# Mutating a minibinder against omega-amidase YafV

The target is omega-amidase YafV from Bacteroidota.

Target sequence: MLKVVALQANLVWENPEENRQYFKNCFDEIAEHVDLVVLPEMFTSGFTMEPKPSAEKMDGKSVKWMQDCAKRYQFLLTGSLIIQENGAFYNRMIFAFPNGAIEYYDKRHLFRMGKEHEHYTAGIKKLIVNYKGWRIFPQICYDLRFPLWSYNRNEYDLLIYVANFPAVRRNVWNSLLLARAIENQCYVVGCNRIGIDGNELVYDGGSQVISPKGKIIAKATYDTPETLSANLSLEKLQAFREKFPIHLDADNFELV

Starting binder sequence: MIETKIYHKSKNTLQFRIKKGKYVMYVLVRKGEKVKVFFYGIEDGEKADLNNPEVIKAAEEFLEEMFKIAKKYGFKVKEKDLKLV

The two are predicted to dock like this:
């Protein structure tokens, strides 16, 4: 069993210290025995198209804070940040391990309608995180719209989406998360923010955990701060894949 | 009936939302700025239709609650200070 928590939360616009303090308070209130904690996309700033004021380096305050929290609370901690590296800005999802190790994924599909592609650099590599026997595949927000990027050739067990996904696209969020769980025979954790951002866009959350069969295991209340928790069973997933091994019939393809 | 959730409060900022039935009002108060007010339909994420008399009545009730909440947390807000978004 893997115990996961997704923190559906408002984000204070471009205020890393306030956001870190908010989530630290949430961690203090989490019950014992949590394996994985998932924070929203750009959880220290919100989804800003002005990266410079909020950007940090990989040895900056927010990555160190994530490492310190992962060590202190003994869970794997993930969420995305604005990272500056070699003169470029990335929407970078950090995985901070209890032992202090770091892995990261750079958002592949930048949100064109919000002009993210004009201010950030797209990632080019998938990441598979191995933790407690689980193979975890992180993705960020707009990545949800691109099924070829998530297509599962028996490579992962848990698909994570961290997001600032607007309320007007609620049906897209709900429908695609469900589809990704079913078509890839994987658990899905979607972690979305709530509230109003600095772009004056409304976010209603809808954070949720979905089983490989498309059952909604847990769903946060819309427009409500919530510590959403669920227990995932690798044994049940493996039994399902044994009975219904769709990956054996999967098409072969290459992304160019 | 009316449900309120505080998203964030500090010395200079208060963010909250008020929810009743199929409507939600999001409020951002920052000292030195107009108070931003957003009024939406819950199920479709669309702005509420102020041509509908039932919507107008709901909006008035939400504004009354908004002023009460702002006062409770030490923020002086007058109708002239509002920006409907």
């Amino acid at each position: 069993m893997l115990k996961v928590v997704a923190l559906q939360a408002n984000l204070v616009w471009e205020n890393p210290e306030e956001n870190r303090q908010y989530f630290k308070n949430c961690f203090d209130e989490i019950a014992e025995h949590v394996d994985l904690v998932v924070l929203p996309e750009m959880f220290t700033s919100g989804f800003t198209m002005e990266p410079k004021p909020s950007a940090e380096k990989m040895d900056g305050k927010s990555v160190k804070w994530m490492q310190d929290c992962a060590k202190r609370y003994q869970f794997l901690l993930t969420g995305s940040l604005i990272i500056q590296e070699n003169g470029a800005f990335y929407n970078r999802m950090i995985f901070a391990f209890p032992n202090g190790a770091i892995e990261y994924y750079d958002k592949r599909h930048l949100f064109r309608m919000g002009k993210e592609h004009e201010h950030y650099t797209a990632g080019i590599k998938k990441l598979i995180v191995n933790y407690k026997g689980w193979r975890i595949f992180p993705q960020i927000c707009y990545d949800l719209r691109f099924p070829l990027w998530s297509y599962n050739r028996n490579e992962y067990d848990l698909l994570i989406y961290v997001a600032n996904f607007p309320a007007v696209r609620r049906n897209v969020w709900n429908s695609l998360l469900l589809a990704r769980a079913i078509e890839n025979q994987c658990y899905v954790v979607g972690c979305n923010r709530i509230g109003i951002d600095g772009n004056e866009l409304v976010y209603d959350g809808g954070s949720q955990v979905i089983s490989p069969k498309g059952k909604i295991i847990a769903k946060a209340t819309y427009d409500t701060p919530e510590t959403l928790s669920a227990n995932l069973s690798l044994e049940k997933l493996q039994a399902f894949r044994e009975k219904f091994p769709i990956h054996l019939d999967a098409d072969n393809f290459e992304l160019v | 009936m009316i449900e309120t959730k505080i998203y964030h409060k500090s010395k200079n900022t208060l963010q909250f939302r008020i929810k009743k039935g199929k409507y939600v009002m999001y409020v951002l108060v920052r000292k030195g700025e107009k108070v931003k007010v957003f009024f939406y339909g819950i199920e479709d994420g669309e702005k509420a239709d102020l041509n509908n008399p039932e919507v107008i009545k709901a909006a008035e009730e939400f504004l009354e609650e908004m002023f009460k909440i702002a006062k409770k947390y030490g923020f002086k807000v007058k109708e002239k200070d509002l920006k409907l978004v």

All structures and binding changes described here come from a model's predictions of each variant's interface, and none were measured.

## 1. K36→N

With K36→N, predicted binding was weaker than for the starting design, which served as the reference. Lysine on the binder's fourth strand had formed a salt bridge with target E200, whereas the shorter, uncharged asparagine only grazed that residue. Binder F38 picked up a contact with target V202, but this apparently did not make up for the lost charge pair.

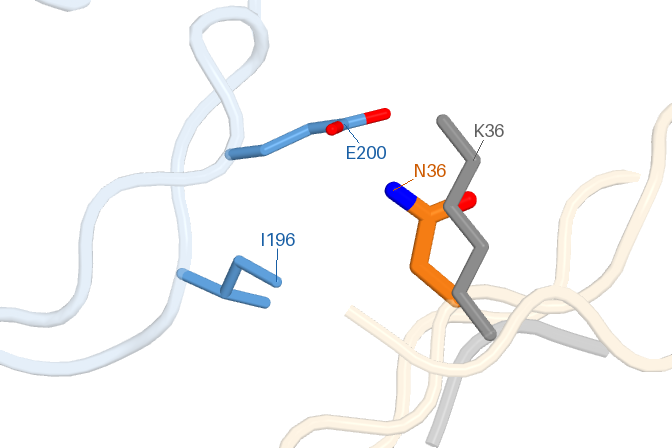
K36→N near target I196 and E200, with the old side chain in gray, the new one in orange and target residues in blue. Each close-up shows one of several predicted models, with close polar atoms joined by dashes; the discussion ignores those that don't recur across predictions.

## 2. Y7→R

Y7→R was predicted to be strongly deleterious. In the reference, this tyrosine on the binder's first strand lay against target N10, I194, G195, D223 and P225 and hydrogen-bonded to the D223 backbone. The arginine mutant could not be placed reliably on the target. A flexible, charged side chain is probably a poor substitute for a flat ring on this partly nonpolar surface.

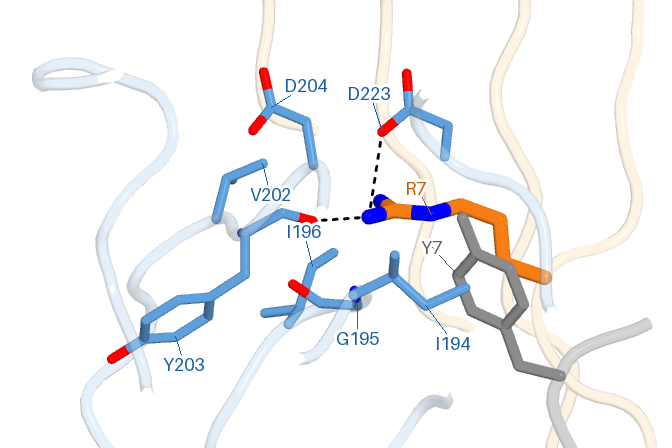
Y7→R with target residues including I194, G195 and D223.

## 3. Y7→Q

Predicted binding was weaker with Y7→Q. Glutamine kept the hydrogen bond to the target's D223 backbone, but of the ring's packing partners only I194 remained. Nearby, binder R17 traded its hydrogen bonds to target T224 and the D223 backbone for a salt bridge with D223. Keeping tyrosine's hydrogen bond was not enough, which suggests that the broad ring contact mattered.

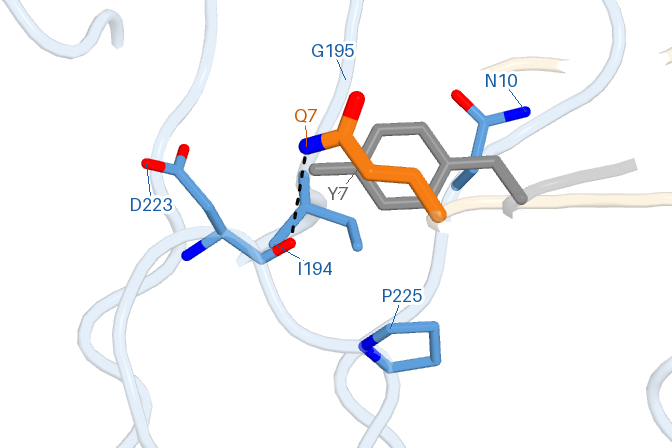
Y7→Q with target N10, I194, G195, D223 and P225.

## 4. V24→W

V24→W made predicted binding much weaker. The valine, on the binder's third strand, had only brushed target D223, and with tryptophan the model found no convincing arrangement of the complex. A light contact need not mean spare room: the large indole may have crowded D223 or the binder side chains around it.

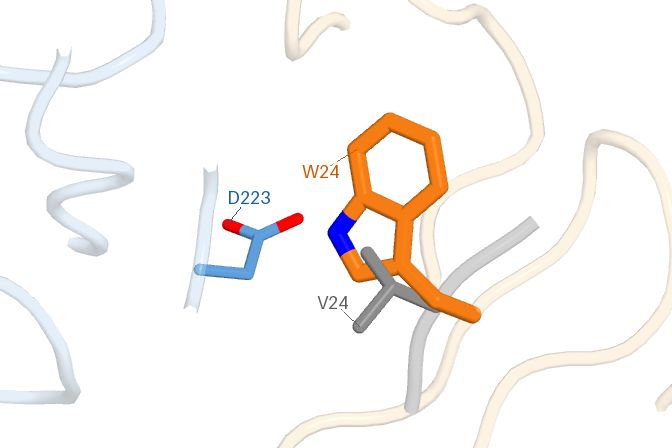
V24→W beside target D223.

## 5. Y26→K

The Y26→K mutation was predicted to be highly deleterious. This third-strand tyrosine had rested against target I196, V202 and D223 while hydrogen-bonding to D223. Lysine could in principle pair with that aspartate, yet the mutant had no dependable binding geometry. The site seems to need both a ring for the hydrophobic residues and a polar tip for the acid.

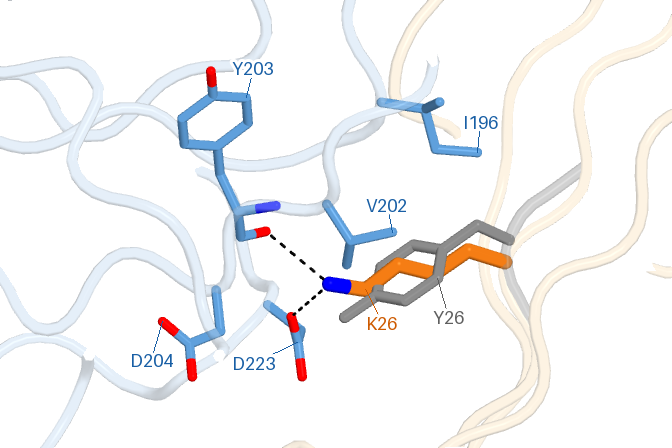
Y26→K with target residues including I196, V202 and D223.

## 6. Y7→E

Predicted binding was far weaker for Y7→E, and the binder's placement became uncertain. Glutamate removed the ring from target I194, G195 and P225 and may also have been repelled by target D223. Since arginine had fared similarly and neutral glutamine less badly, a charge of either sign probably added to the cost of losing the ring.

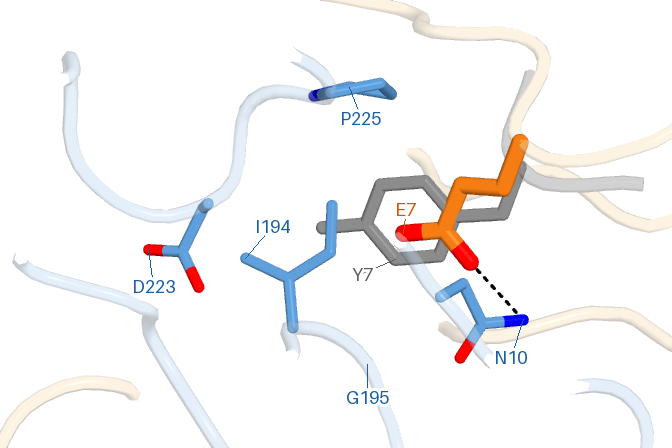
Y7→E with target N10, I194, G195, D223 and P225.

## 7. F38→K

F38→K was predicted to be deleterious. Phenylalanine on the binder's fourth strand had contacted target I196 and E200. Lysine touched I196 and V202 instead and formed no salt bridge with E200, so its charge may have gone uncompensated beside nonpolar residues. Binder Y26 also gained a contact with target G195, while binder Y7 lost its packing against target D223.

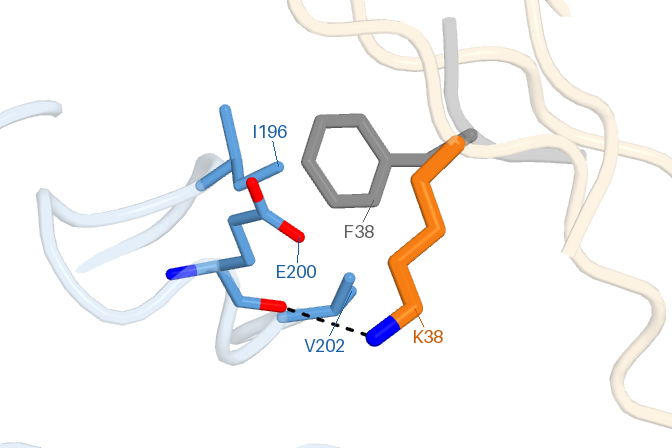
F38→K with target I196, E200 and V202.

## 8. G45→L

G45→L was predicted to be neutral, so glycine stayed. This binder loop position had made only glancing contact with target A167 and V168, and leucine settled against A167 and R170. The extra contact brought no clear benefit, perhaps because it was offset by the loss of glycine's backbone freedom.

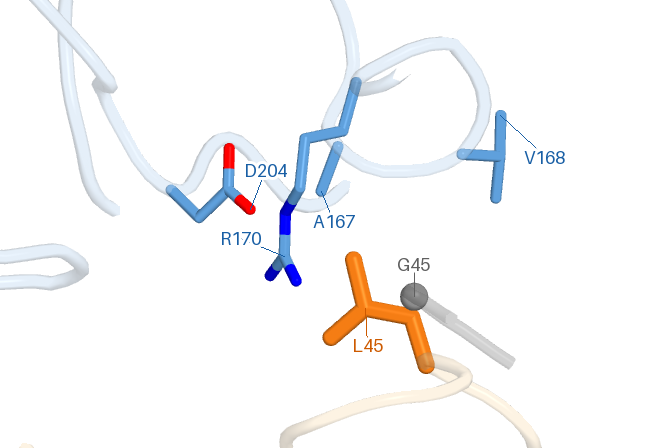
G45→L with target A167, V168, R170 and D204.

## 9. Y7→T

Y7→T gave weaker predicted binding. The ring's packing and its hydrogen bond to the target's D223 backbone disappeared, leaving a hydrogen bond from the threonine backbone to target N10. Binder K5 and Q15 found new hydrogen bonds, and binder R17 switched to a salt bridge with D223, as it had in the glutamine mutant. These polar contacts apparently could not replace the aromatic surface.

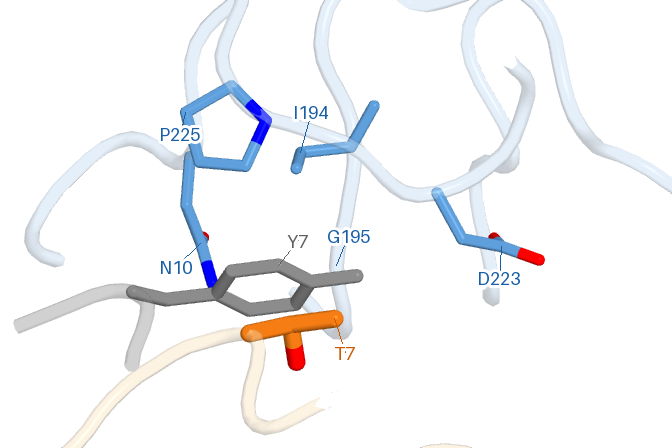
Y7→T with target N10, I194, G195, D223 and P225.

## 10. F38→Y

Predicted binding was weaker with F38→Y, although the mutation added only a hydroxyl. The ring still met target I196 and E200, and binder Y26 gained a contact with target G195, but binder K36 lost its salt bridge to E200. The hydroxyl may have disturbed that pair. Together with the lysine result, this suggests that position 38 prefers a fully nonpolar side chain.

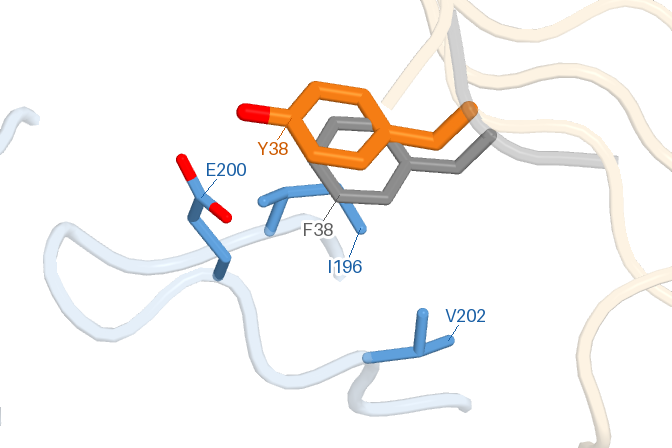
F38→Y with target I196, E200 and V202.

## 11. R17→E

R17→E was predicted to be severely deleterious. Arginine on the binder's second strand had lain against target D223, hydrogen-bonding to its backbone and to target T224. After the charge reversal, no trustworthy complex emerged. Glutamate lacks arginine's hydrogen-bond donors and would put a negative charge next to D223, and either could account for the result.

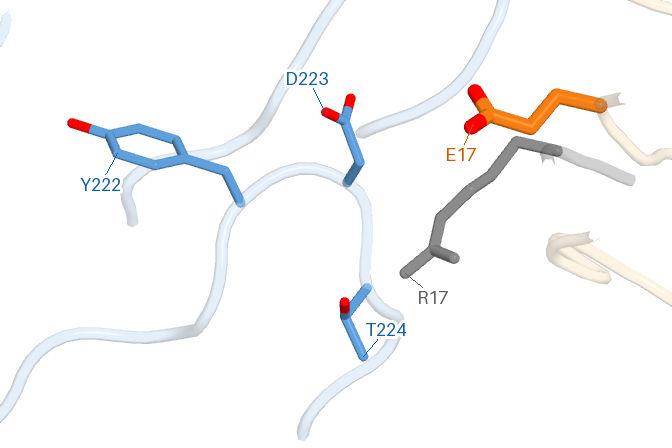
R17→E with target Y222, D223 and T224.

## 12. K5→E

K5→E made predicted binding stronger, and this mutant became the reference. Lysine on the binder's first strand had touched target T224 and P225, while glutamate kept only the P225 contact. Elsewhere, binder F38 gained a contact with target V202. The glutamate made no new bond to the target, so the contacts do not readily explain the gain.

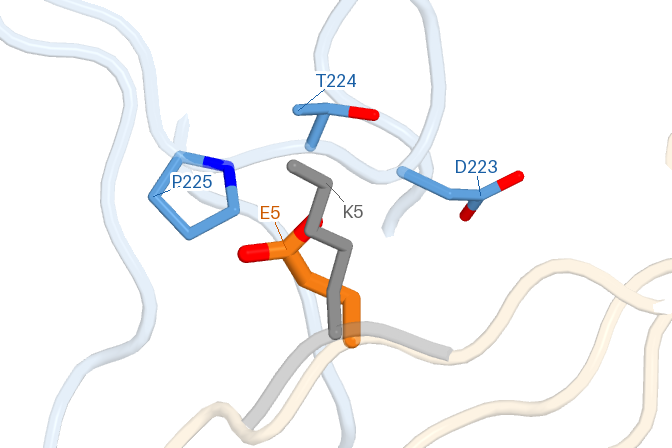
K5→E with target D223, T224 and P225.

## 13. Y40→K

Added to the K5→E reference, Y40→K was predicted to be beneficial and was carried forward. Tyrosine on the binder's fourth strand had leaned on target V202. Lysine instead lay against target D204 and formed salt bridges with both D204 and D223, which probably outweighed its closeness to the positively charged target R170.

The surroundings shifted too. Binder V24 packed against D223, and binder Y26 gained a contact with target G195 and a hydrogen bond to the target's Y203 backbone. In exchange, binder Y7 lost its packing with D223, binder F38 left target I196, and binder K19 lost its hydrogen bond to the target's Y222 backbone.

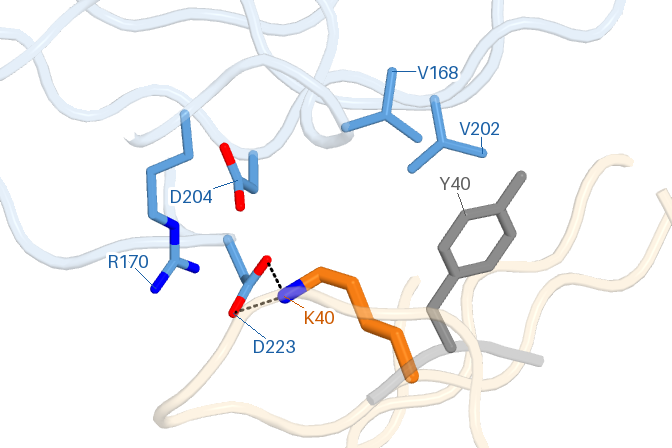
Y40→K with target residues including R170, V202, D204 and D223.

## 14. V85→A

Against the K5→E + Y40→K reference, V85→A made predicted binding much weaker. The binder's C-terminal valine had been in close contact with target E200, which alanine hardly reached. Binder Y26 also lost its hydrogen bond to the target's Y203 backbone, and binder K40 exchanged its packing against target D204 for V202. The valine may therefore have helped hold the whole sheet in position.

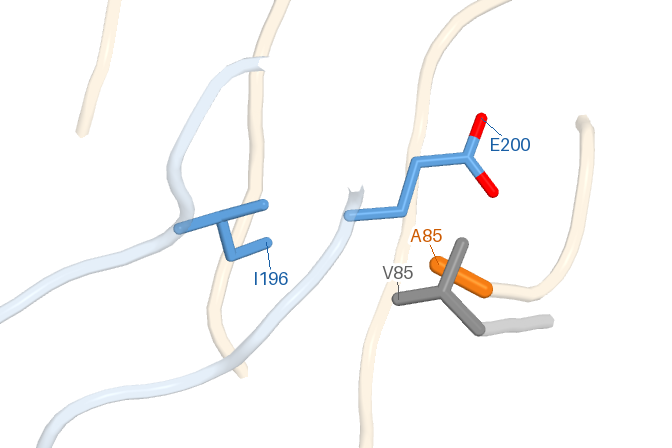
V85→A with target I196 and E200.

## 15. I56→K

I56→K was predicted to be neutral and was not kept. The position lies in the binder's first helix, where neither isoleucine nor lysine made lasting contact with the target, which fits the lack of an effect.

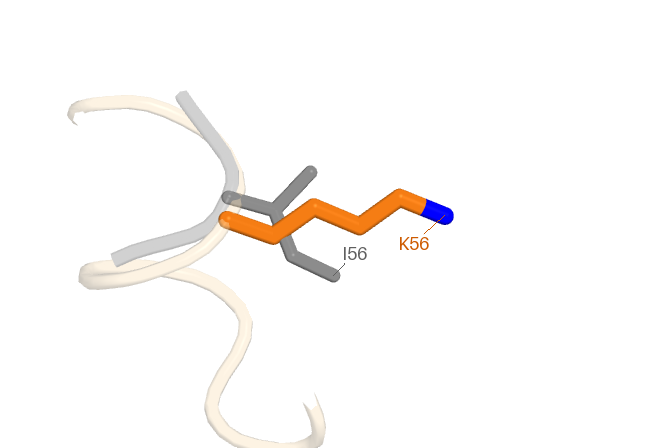
I56→K, with no target residue near enough to be drawn.

## What the predictions favor against YafV

The best design was K5→E + Y40→K, with a confidently modelled interface and much stronger predicted binding than the starting design.

Final binder sequence: MIETEIYHKSKNTLQFRIKKGKYVMYVLVRKGEKVKVFFKGIEDGEKADLNNPEVIKAAEEFLEEMFKIAKKYGFKVKEKDLKLV

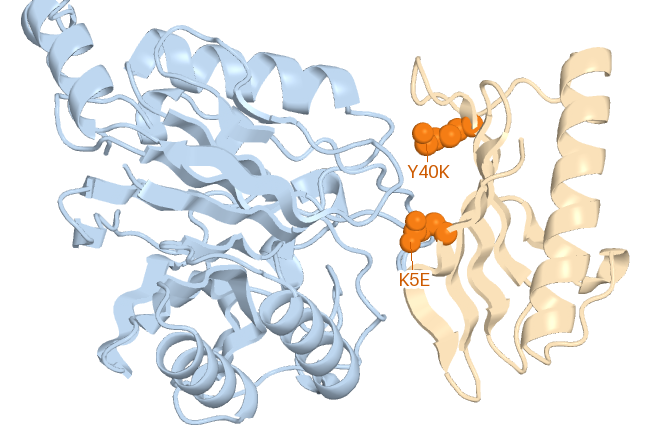
The final complex, with the target in pale blue, the binder in pale orange and the side chains changed by K5→E + Y40→K as orange spheres.

The predictions favor a binder sheet that lays aromatic rings on the target's loops. Binder Y7 covered target N10, I194, G195 and P225, and binder Y26 covered G195, I196 and V202, with both hydrogen-bonding to target D223. At binder position 38, beside target V202, phenylalanine was preferred to lysine or tyrosine.

Around those rings, the predictions favor positive side chains that can reach the target's acids: binder K40 for D204 and D223, R17 for the D223 backbone and T224, and K36 for E200. Binder K83 also paired with E200, though it was never mutated. Position 85 did better with valine's bulk against E200 than with alanine, and position 5 did better with glutamate than lysine, for unclear reasons.

The changes to avoid are replacing the rings at binder positions 7, 26 or 38 with polar or charged chains, putting an acid at 17, placing a bulky residue at 24, and trimming 36 or 85. Lysine helped at position 40, where it found acidic partners, but hurt at 26 and 38, so a nearby target acid alone is not enough reason to add a positive charge.